An antibody Fv against an HPr family phosphocarrier protein

The surface covered by this antibody Fv was a largely helical face of an HPr family phosphocarrier protein from Eubacteriales, where positive charges stood among hydrophobic side chains. Every structure and every effect on binding here came from computer prediction, and none was measured.

The target sequence: MKEYTYQVKNELGMHARPAGMFVKLAKQSQSVIEIQKGDKKVNVSRLLAVMGMGIRQGDTITLTVDGPDEEQVFPEVQKVCDEIL

The starting Fv: VH: QVQLQQSGPGLVKPSQTLSLTCGISGDSITSTLKDLNWLRQSPSRGLEWLGRTNVGLGGYNDYAVSMKSRITINPDTSRNQFSLQLNSVTPEDTAVYYCARDFREDEDSIGDGLAVWGRGTLVTVSS VL: QSVLTQPPSASGTPGQRVTISCSGSSSNSYINLINWYQQVPGKPPKLLIYYSNKRLSGVSDRFSGSKSGTSASLAISGLQSEDEADYYCEADDLKLNADVFGGGTKLTVL

The two are predicted to dock like this:
Amino acid sequence: MKEYTYQVKNELGMHARPAGMFVKLAKQSQSVIEIQKGDKKVNVSRLLAVMGMGIRQGDTITLTVDGPDEEQVFPEVQKVCDEIL
Amino acid sequence: QVQLQQSGPGLVKPSQTLSLTCGISGDSITSTLKDLNWLRQSPSRGLEWLGRTNVGLGGYNDYAVSMKSRITINPDTSRNQFSLQLNSVTPEDTAVYYCARDFREDEDSIGDGLAVWGRGTLVTVSS
Amino acid sequence: QSVLTQPPSASGTPGQRVTISCSGSSSNSYINLINWYQQVPGKPPKLLIYYSNKRLSGVSDRFSGSKSGTSASLAISGLQSEDEADYYCEADDLKLNADVFGGGTKLTVL
């Protein structure tokens, strides 16, 4: 299992664009990708659930990747955070 | 079957505004959560994405960096249409312009690929 | 300056398998999920493959896609004269928040 803790920089927070990118990664992965904010934890394959978490600029989130292809998927998850969150 | 019907003038003078409209039949732009896109194609630039609009998911527009200062894409929900305005055109803006709509593989995805296209509109920018 | 590089041309004879490549650089901010389009002269592009390897409903199983590293490939098996067209790859550029297309590959069926 791989884990990435990130502070959101995007002024729009977790809007449709970043949420959609995580969904795309989840659909091509054999790993489970989850996002957590406080007590809320959601599988990122669920677009509306991710957008409904209320993630805003400045929030701290944790992404986890757990599965047989986690070594290949985890860098891509970090890239979505770093480039558009 | 969803179809996209393009309309607008084929000749525009330099420094004027290029305006095109894309009508959607067979589906509502408010109920589908699918991205609505404008693109263009020319021999010198190839196939070039210009921008998108989506009226769902809180609404959003994205524009190509090269176009941001000149482009506007507006949905018109009452007419089931979306428009392209490109200001201050030059002969370099001569191209075939396309509208296109993304598809969604399922209710959990967005922006999966440009599955429905208009026929294209040749716009020539010439004095 | 995001660039998807395709060979400008490809060719094959009927019945052959041909591949068309699409490559980005490791410095690109793409998500590495490539879509493929076919364009017959005088018509708009037609989506064939999305997410690098998934076929859109109604597309012949002679078309397939794959990826490896920063490269993707479209394969056409059992080549037919109707396959003569231009082929484009496309990806999301994460940093620019934009779609980017390759320069296109003209496929000739000999």

Numbering runs sequentially along each chain, without an antibody numbering scheme. Binder residues carry VH or VL, and all others belong to the target. Each variant was built on the baseline, the best design up to that point, and compared with it.

We began with VH D106V + VL Y30F. VH Asp106 had formed a salt bridge with Lys27, and VL Tyr30 a backbone hydrogen bond with Lys79. The variant was predicted to be a poorer binder than the baseline. Neither new residue kept a steady contact, and the pose shifted. Valine cannot pair with lysine, which offered one explanation, though either mutation could have contributed.

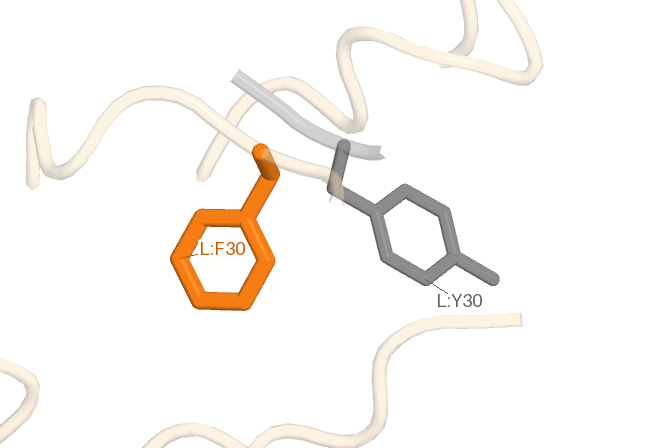
VL Y30F has no target residue near enough to draw; in close-ups the old side chain is gray, the new one orange and the target blue. Dashes in these pictures mark polar contacts in a single prediction; some don't hold up in repeat predictions, and the text doesn't count them.

Next came VH D106E + VH D108H, changing the Lys27 partner and an aspartate that rested against Arg46. This left a much weaker binder by prediction, with no reliable pose. Glutamate kept the charge but lengthened the reach, while histidine removed an acid beside an arginine, and their effects could not be separated.

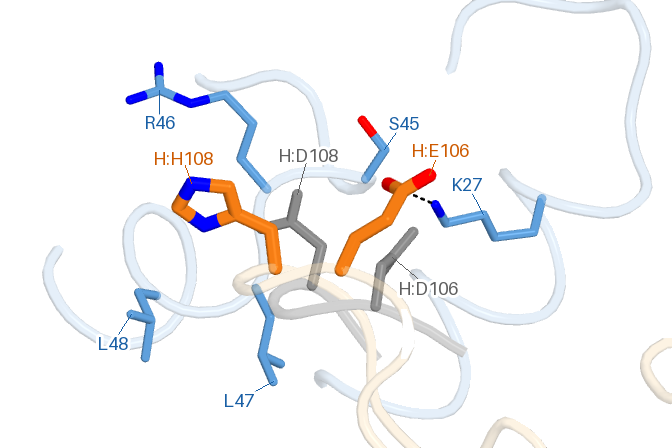
VH D106E + VH D108H is shown with Lys27, Arg46 and Leu47.

VL Y51K replaced a CDR-L2 tyrosine that lay against Lys24, Lys27 and Gln28 and made a backbone hydrogen bond with Gln28. Predicted binding dropped sharply, and the complex could not be placed with confidence. Probably the ring had suited the long hydrocarbon stems of the two lysines, whereas another lysine brought repulsion.

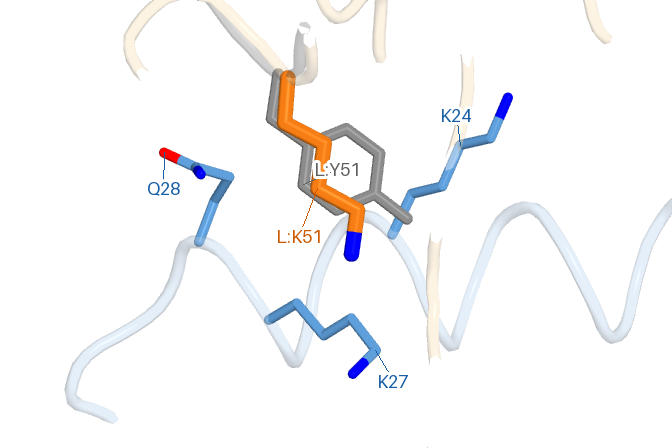
VL Y51K is laid onto the earlier pose, beside Lys24, Lys27 and Gln28.

VH G111Y + VL Y51K combined that mutation with a change to the glycine that had a backbone hydrogen bond to Lys24. It was likely a far poorer binder, again without a trustworthy pose. VL Y51K had done as much alone, so we learned only that the new tyrosine did not rescue it.

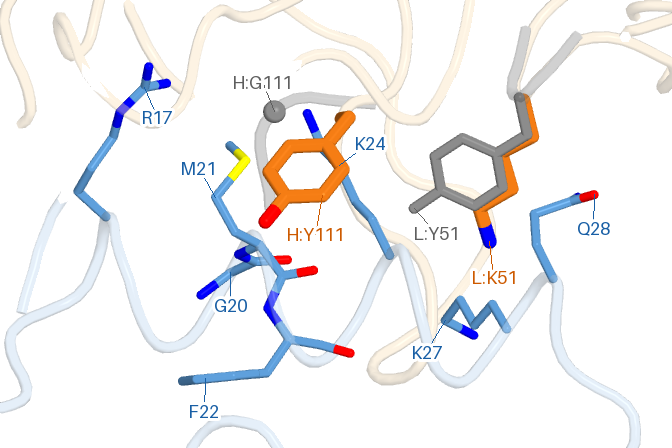
VH G111Y + VL Y51K is laid onto the earlier pose, with Gly20, Met21, Lys24, Lys27 and Gln28.

In VH L57D + VL N53K, the old leucine had packed against Ala16 and Met51, and the asparagine had grazed Gln28. The pair gave a stronger predicted binder and became the baseline. VH Asp57 only brushed Ala16 and Met51, and VL Lys53 had no lasting contact. Elsewhere, VH Tyr60 moved from Ala16 to His15, and VH Asp108 gained a hydrogen bond to the Leu47 backbone. The benefit may have been indirect, and neither mutation could claim it alone.

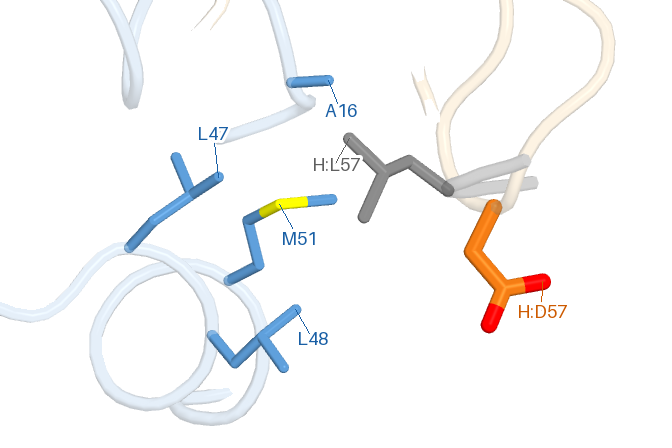
VH L57D is shown with Ala16, Leu47, Leu48 and Met51.

VH Y60L + VL Y30L changed two tyrosines, the first now lying against His15 and Arg17, the second against a patch that included Gln28, Val73 and Glu76. Computed binding stayed about level, and the baseline was kept. VH Leu60 reached Leu12, and VL Leu30 made a backbone hydrogen bond with Lys79. Neither ring seemed essential, although opposing effects might have cancelled.

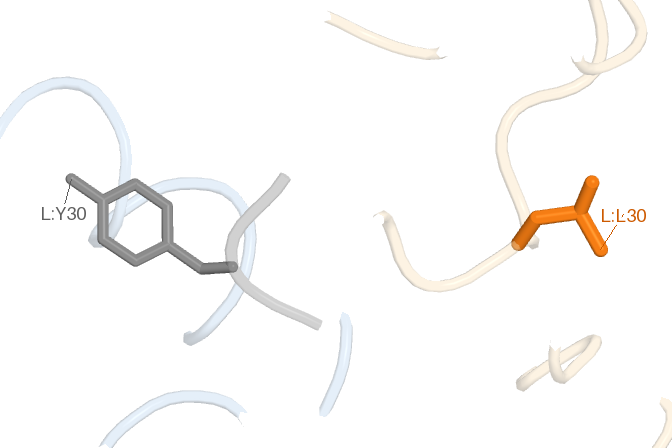
VL Y30L is shown with the old binder laid onto the new pose and no target residue near enough to draw.

VH E107Y + VH G111D altered a glutamate that skimmed Leu47 and the glycine bonded to Lys24. The prediction was a far poorer binder with no dependable pose. An acid near Lys24 might sound attractive, but the loop may have needed glycine's small size or flexibility. The tyrosine could equally have been responsible.

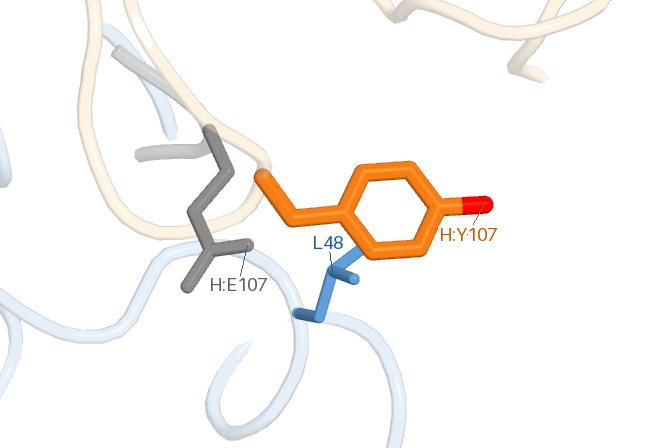
VH E107Y is shown with Leu48.

VH Y60R + VH E105D replaced the tyrosine on His15 and Arg17 and shortened an acid that had a salt bridge with Lys27. This left a stronger binder in the model and became the baseline. VH Arg60 packed against Arg17 despite their like charges, while VH Asp105 hardly reached Lys27. Meanwhile VH Asp57 gained a hydrogen bond to the Arg17 backbone, VH Ile110 met Gly20, and VL Tyr51 settled against Lys27. A better overall fit may have outweighed the unpromising local electrostatics.

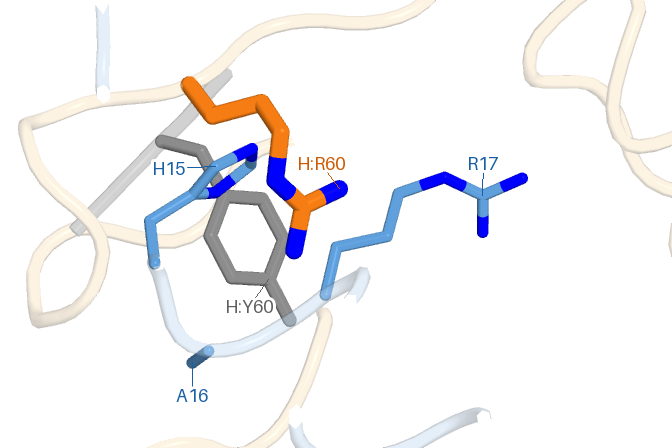
VH Y60R is shown with His15, Ala16 and Arg17.

VH D105N + VH D108Y removed two CDR-H3 acids. VH Asp105 had been marginal at Lys27, but VH Asp108 had packed on Ser45 and Arg46, with a salt bridge to Arg46 and a hydrogen bond to the Leu47 backbone. Predicted binding went down. The asparagine had no steady partner, the tyrosine made only glancing contacts, and VH Asp106 lost its salt bridge. This basic surface seemed to prefer an acidic loop.

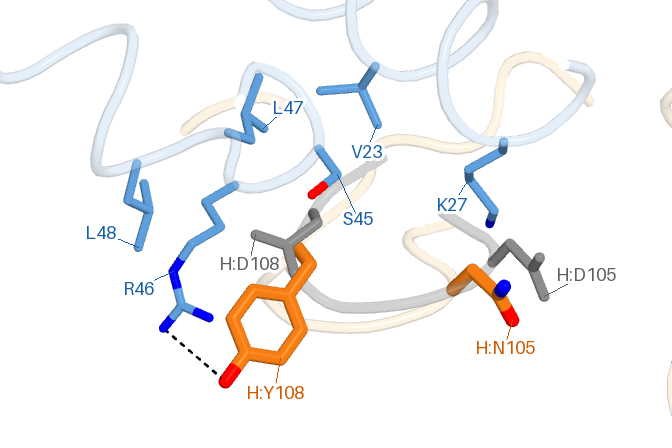
VH D105N + VH D108Y is shown with Lys27, Ser45, Arg46 and Leu47.

VH D112Y + VL Y51F changed an aspartate at the fringe of Lys24 and the tyrosine across Lys24, Lys27 and Gln28. The variant was likely much poorer than the baseline. VH Tyr112 hydrogen-bonded to Lys27, and VL Phe51 kept most of the old contacts, losing the packing on Gln28. Such modest changes hardly explained the drop, which might have reflected the missing charge or the missing hydroxyl.

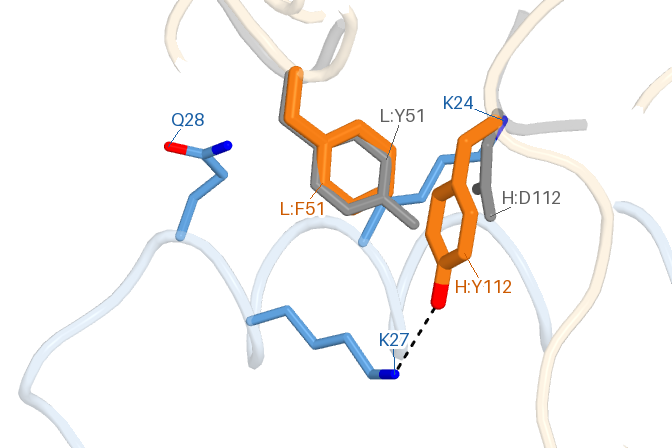
VH D112Y + VL Y51F is shown with Lys24, Lys27 and Gln28.

VL N32V replaced a CDR-L1 asparagine that just reached Glu76. It left a weaker predicted binder. Valine touched Glu76 just as lightly, and VH Asp108 came off Ser45, so the contacts offered little explanation.

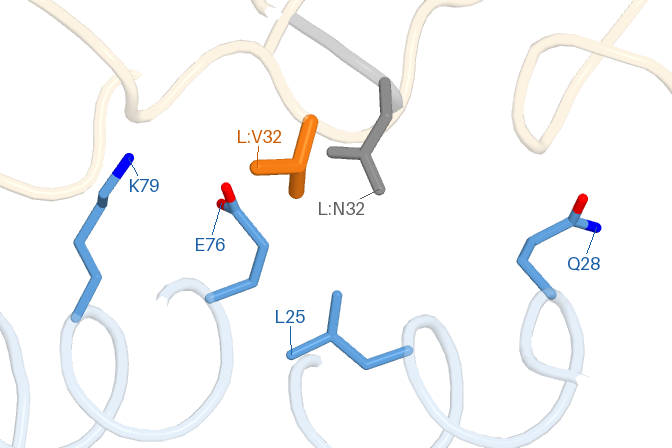
VL N32V is shown with Leu25, Gln28, Glu76 and Lys79.

VL N32A changed the same asparagine beside Glu76. Expected binding stayed put, and so did the baseline. Alanine also grazed Glu76, and VH Asp108 traded Ser45 for Leu47. The amide therefore looked dispensable, and valine's branched shape may have been what suited this loop poorly.

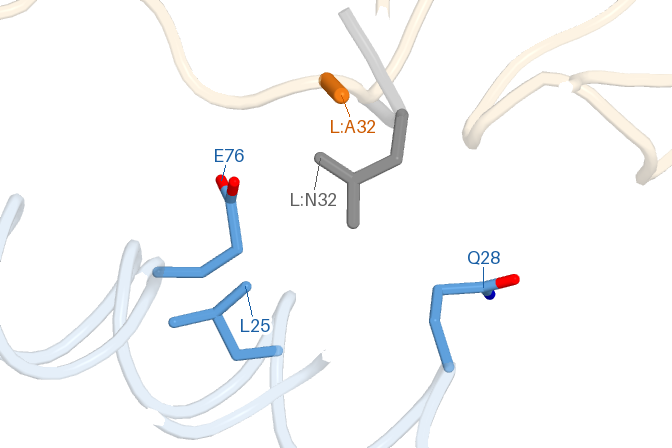
VL N32A is shown with Leu25, Gln28 and Glu76.

In VH S109T + VL L33S, the old serine had lightly touched Val23, Lys27 and Leu47, and the leucine had packed on Lys24 and Gln28. This was likely a poorer binder. VH Thr109 only brushed Leu47, while VL Ser33 kept Lys24 but lost Gln28. Reduced nonpolar cover of the helix was a plausible cause, though the threonine was never tested alone.

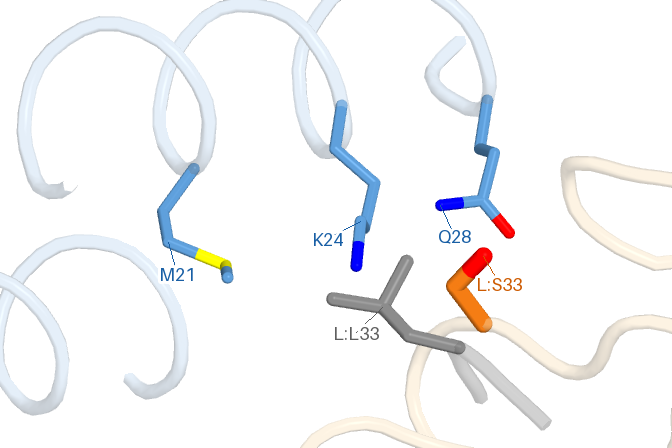
VL L33S is shown with Met21, Lys24 and Gln28.

VH D105W + VL N97Y replaced the aspartate near Lys27 and an asparagine hydrogen-bonded to Arg17. The result was a much weaker binder by computation. VL Tyr97 packed on Arg17 and Ile84 and hydrogen-bonded to Asn10 and the Ile84 backbone, but the tryptophan found no steady partner. VH Asp106 lost Lys27, and VH Asp108 came off Ser45 and Arg46. The new contacts apparently could not make up for a loosened CDR-H3.

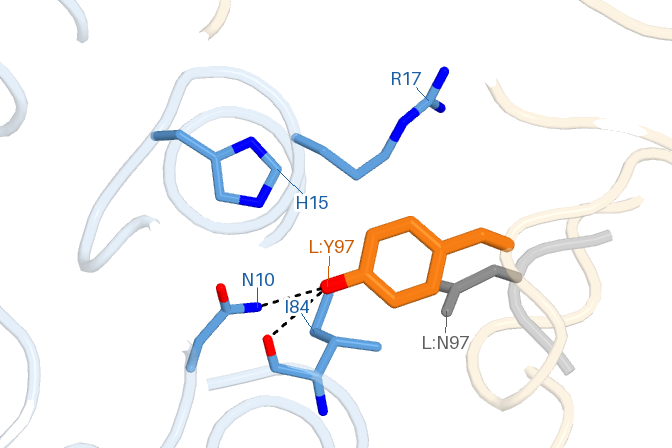
VL N97Y is shown with Asn10, His15, Arg17 and Ile84.

VH D112K reversed the charge of the aspartate at the edge of Lys24. Predicted binding fell steeply. The lysine made no lasting contact, and several contacts elsewhere went, including VL Lys95 on Glu83. Together with the earlier tyrosine variant, this suggested that the acid mattered despite scarcely touching the target, whether through attraction to Lys24 or by shaping the loop.

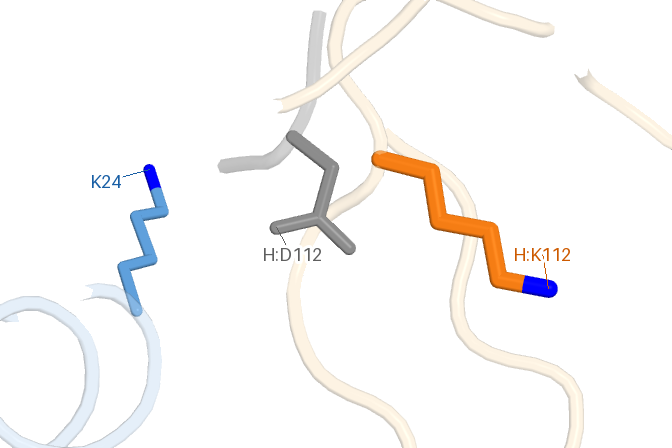
VH D112K is shown with Lys24.

VH G58Y changed a CDR-H2 glycine that had no steady target contact. It was predicted to be a better binder and became the baseline. The tyrosine packed against Leu12 and His15, and VH Asp108 regained its packing on Leu47. The ring probably helped by covering a target loop that glycine could not reach.

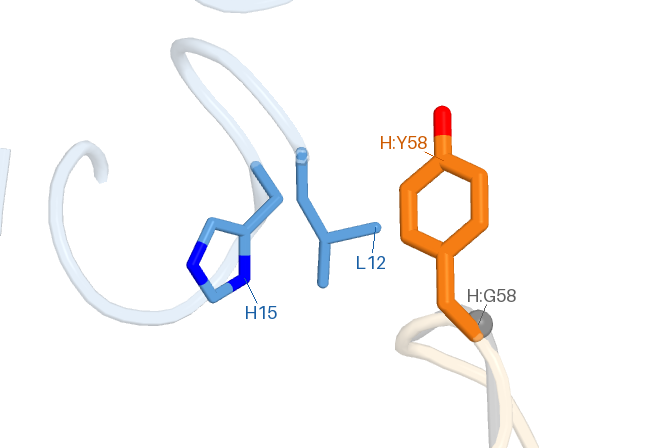
VH G58Y is shown with Leu12 and His15.

VH R104M + VL D92E altered an arginine that grazed Leu47 and an aspartate that formed a salt bridge with Arg17 and packed on Met21. This left a far weaker predicted binder, with no reliable pose. The longer acid may have fitted badly, or the arginine may have supported its acidic loop; the pair could not tell us which.

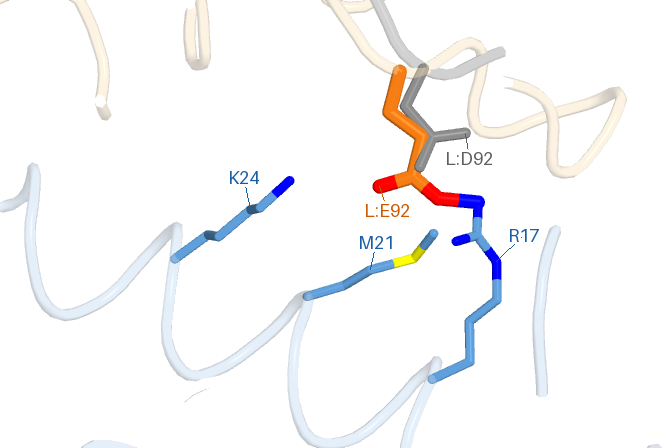
VL D92E is shown with Arg17, Met21 and Lys24.

The best design overall carried VH L57D + VH G58Y + VH Y60R + VH E105D + VL N53K. It was predicted to bind far better than the starting Fv, with a confidently modelled interface.

Its sequence: VH: QVQLQQSGPGLVKPSQTLSLTCGISGDSITSTLKDLNWLRQSPSRGLEWLGRTNVGDYGRNDYAVSMKSRITINPDTSRNQFSLQLNSVTPEDTAVYYCARDFRDDEDSIGDGLAVWGRGTLVTVSS VL: QSVLTQPPSASGTPGQRVTISCSGSSSNSYINLINWYQQVPGKPPKLLIYYSKKRLSGVSDRFSGSKSGTSASLAISGLQSEDEADYYCEADDLKLNADVFGGGTKLTVL

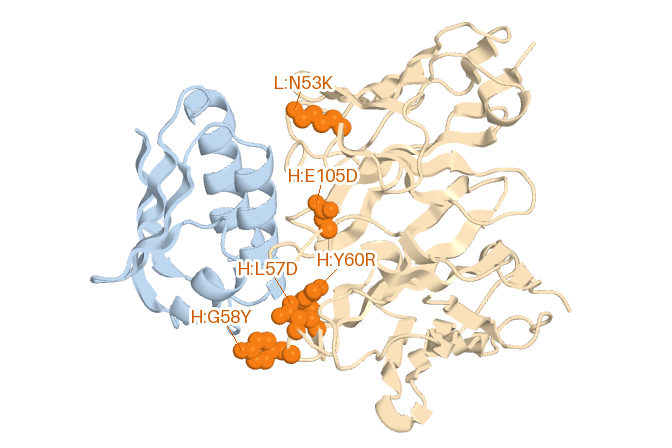
The final complex is shown with the target pale blue, the binder pale orange and the side chains that differ from the start as orange spheres.

So what did this target want? The predictions favored acids facing its basic residues: VH Asp106 at Lys27, VL Asp92 at Arg17, VH Asp112 near Lys24, and VH Asp108 beside Arg46 and the Leu47 backbone. They favored aromatic rings at VL Tyr51, across Lys24, Lys27 and Gln28, and at VH Tyr58, over Leu12 and His15. Next to that ring, VH Asp57 hydrogen-bonded to His15 and the backbone of Ala16 and Arg17. Nonpolar packing came from VH Ile110 on Gly20 and Leu47, VL Leu33 on Lys24 and Gln28, and VL Leu94 on the patch around Met21, Val80 and Ile84, although VH Ile110 and VL Leu94 were never varied.

The clearest things to avoid, by prediction, were lysine at VL 51 or VH 112 and, less severely, valine at VL 32. Variants that lengthened VH Asp106 or VL Asp92, replaced VH Gly111, or put aromatic rings in place of CDR-H3 acids also fared poorly, but always with a second mutation present. Overall, the predictions favored preserving the acidic CDR-H3 and extending contact at the rim through CDR-H2.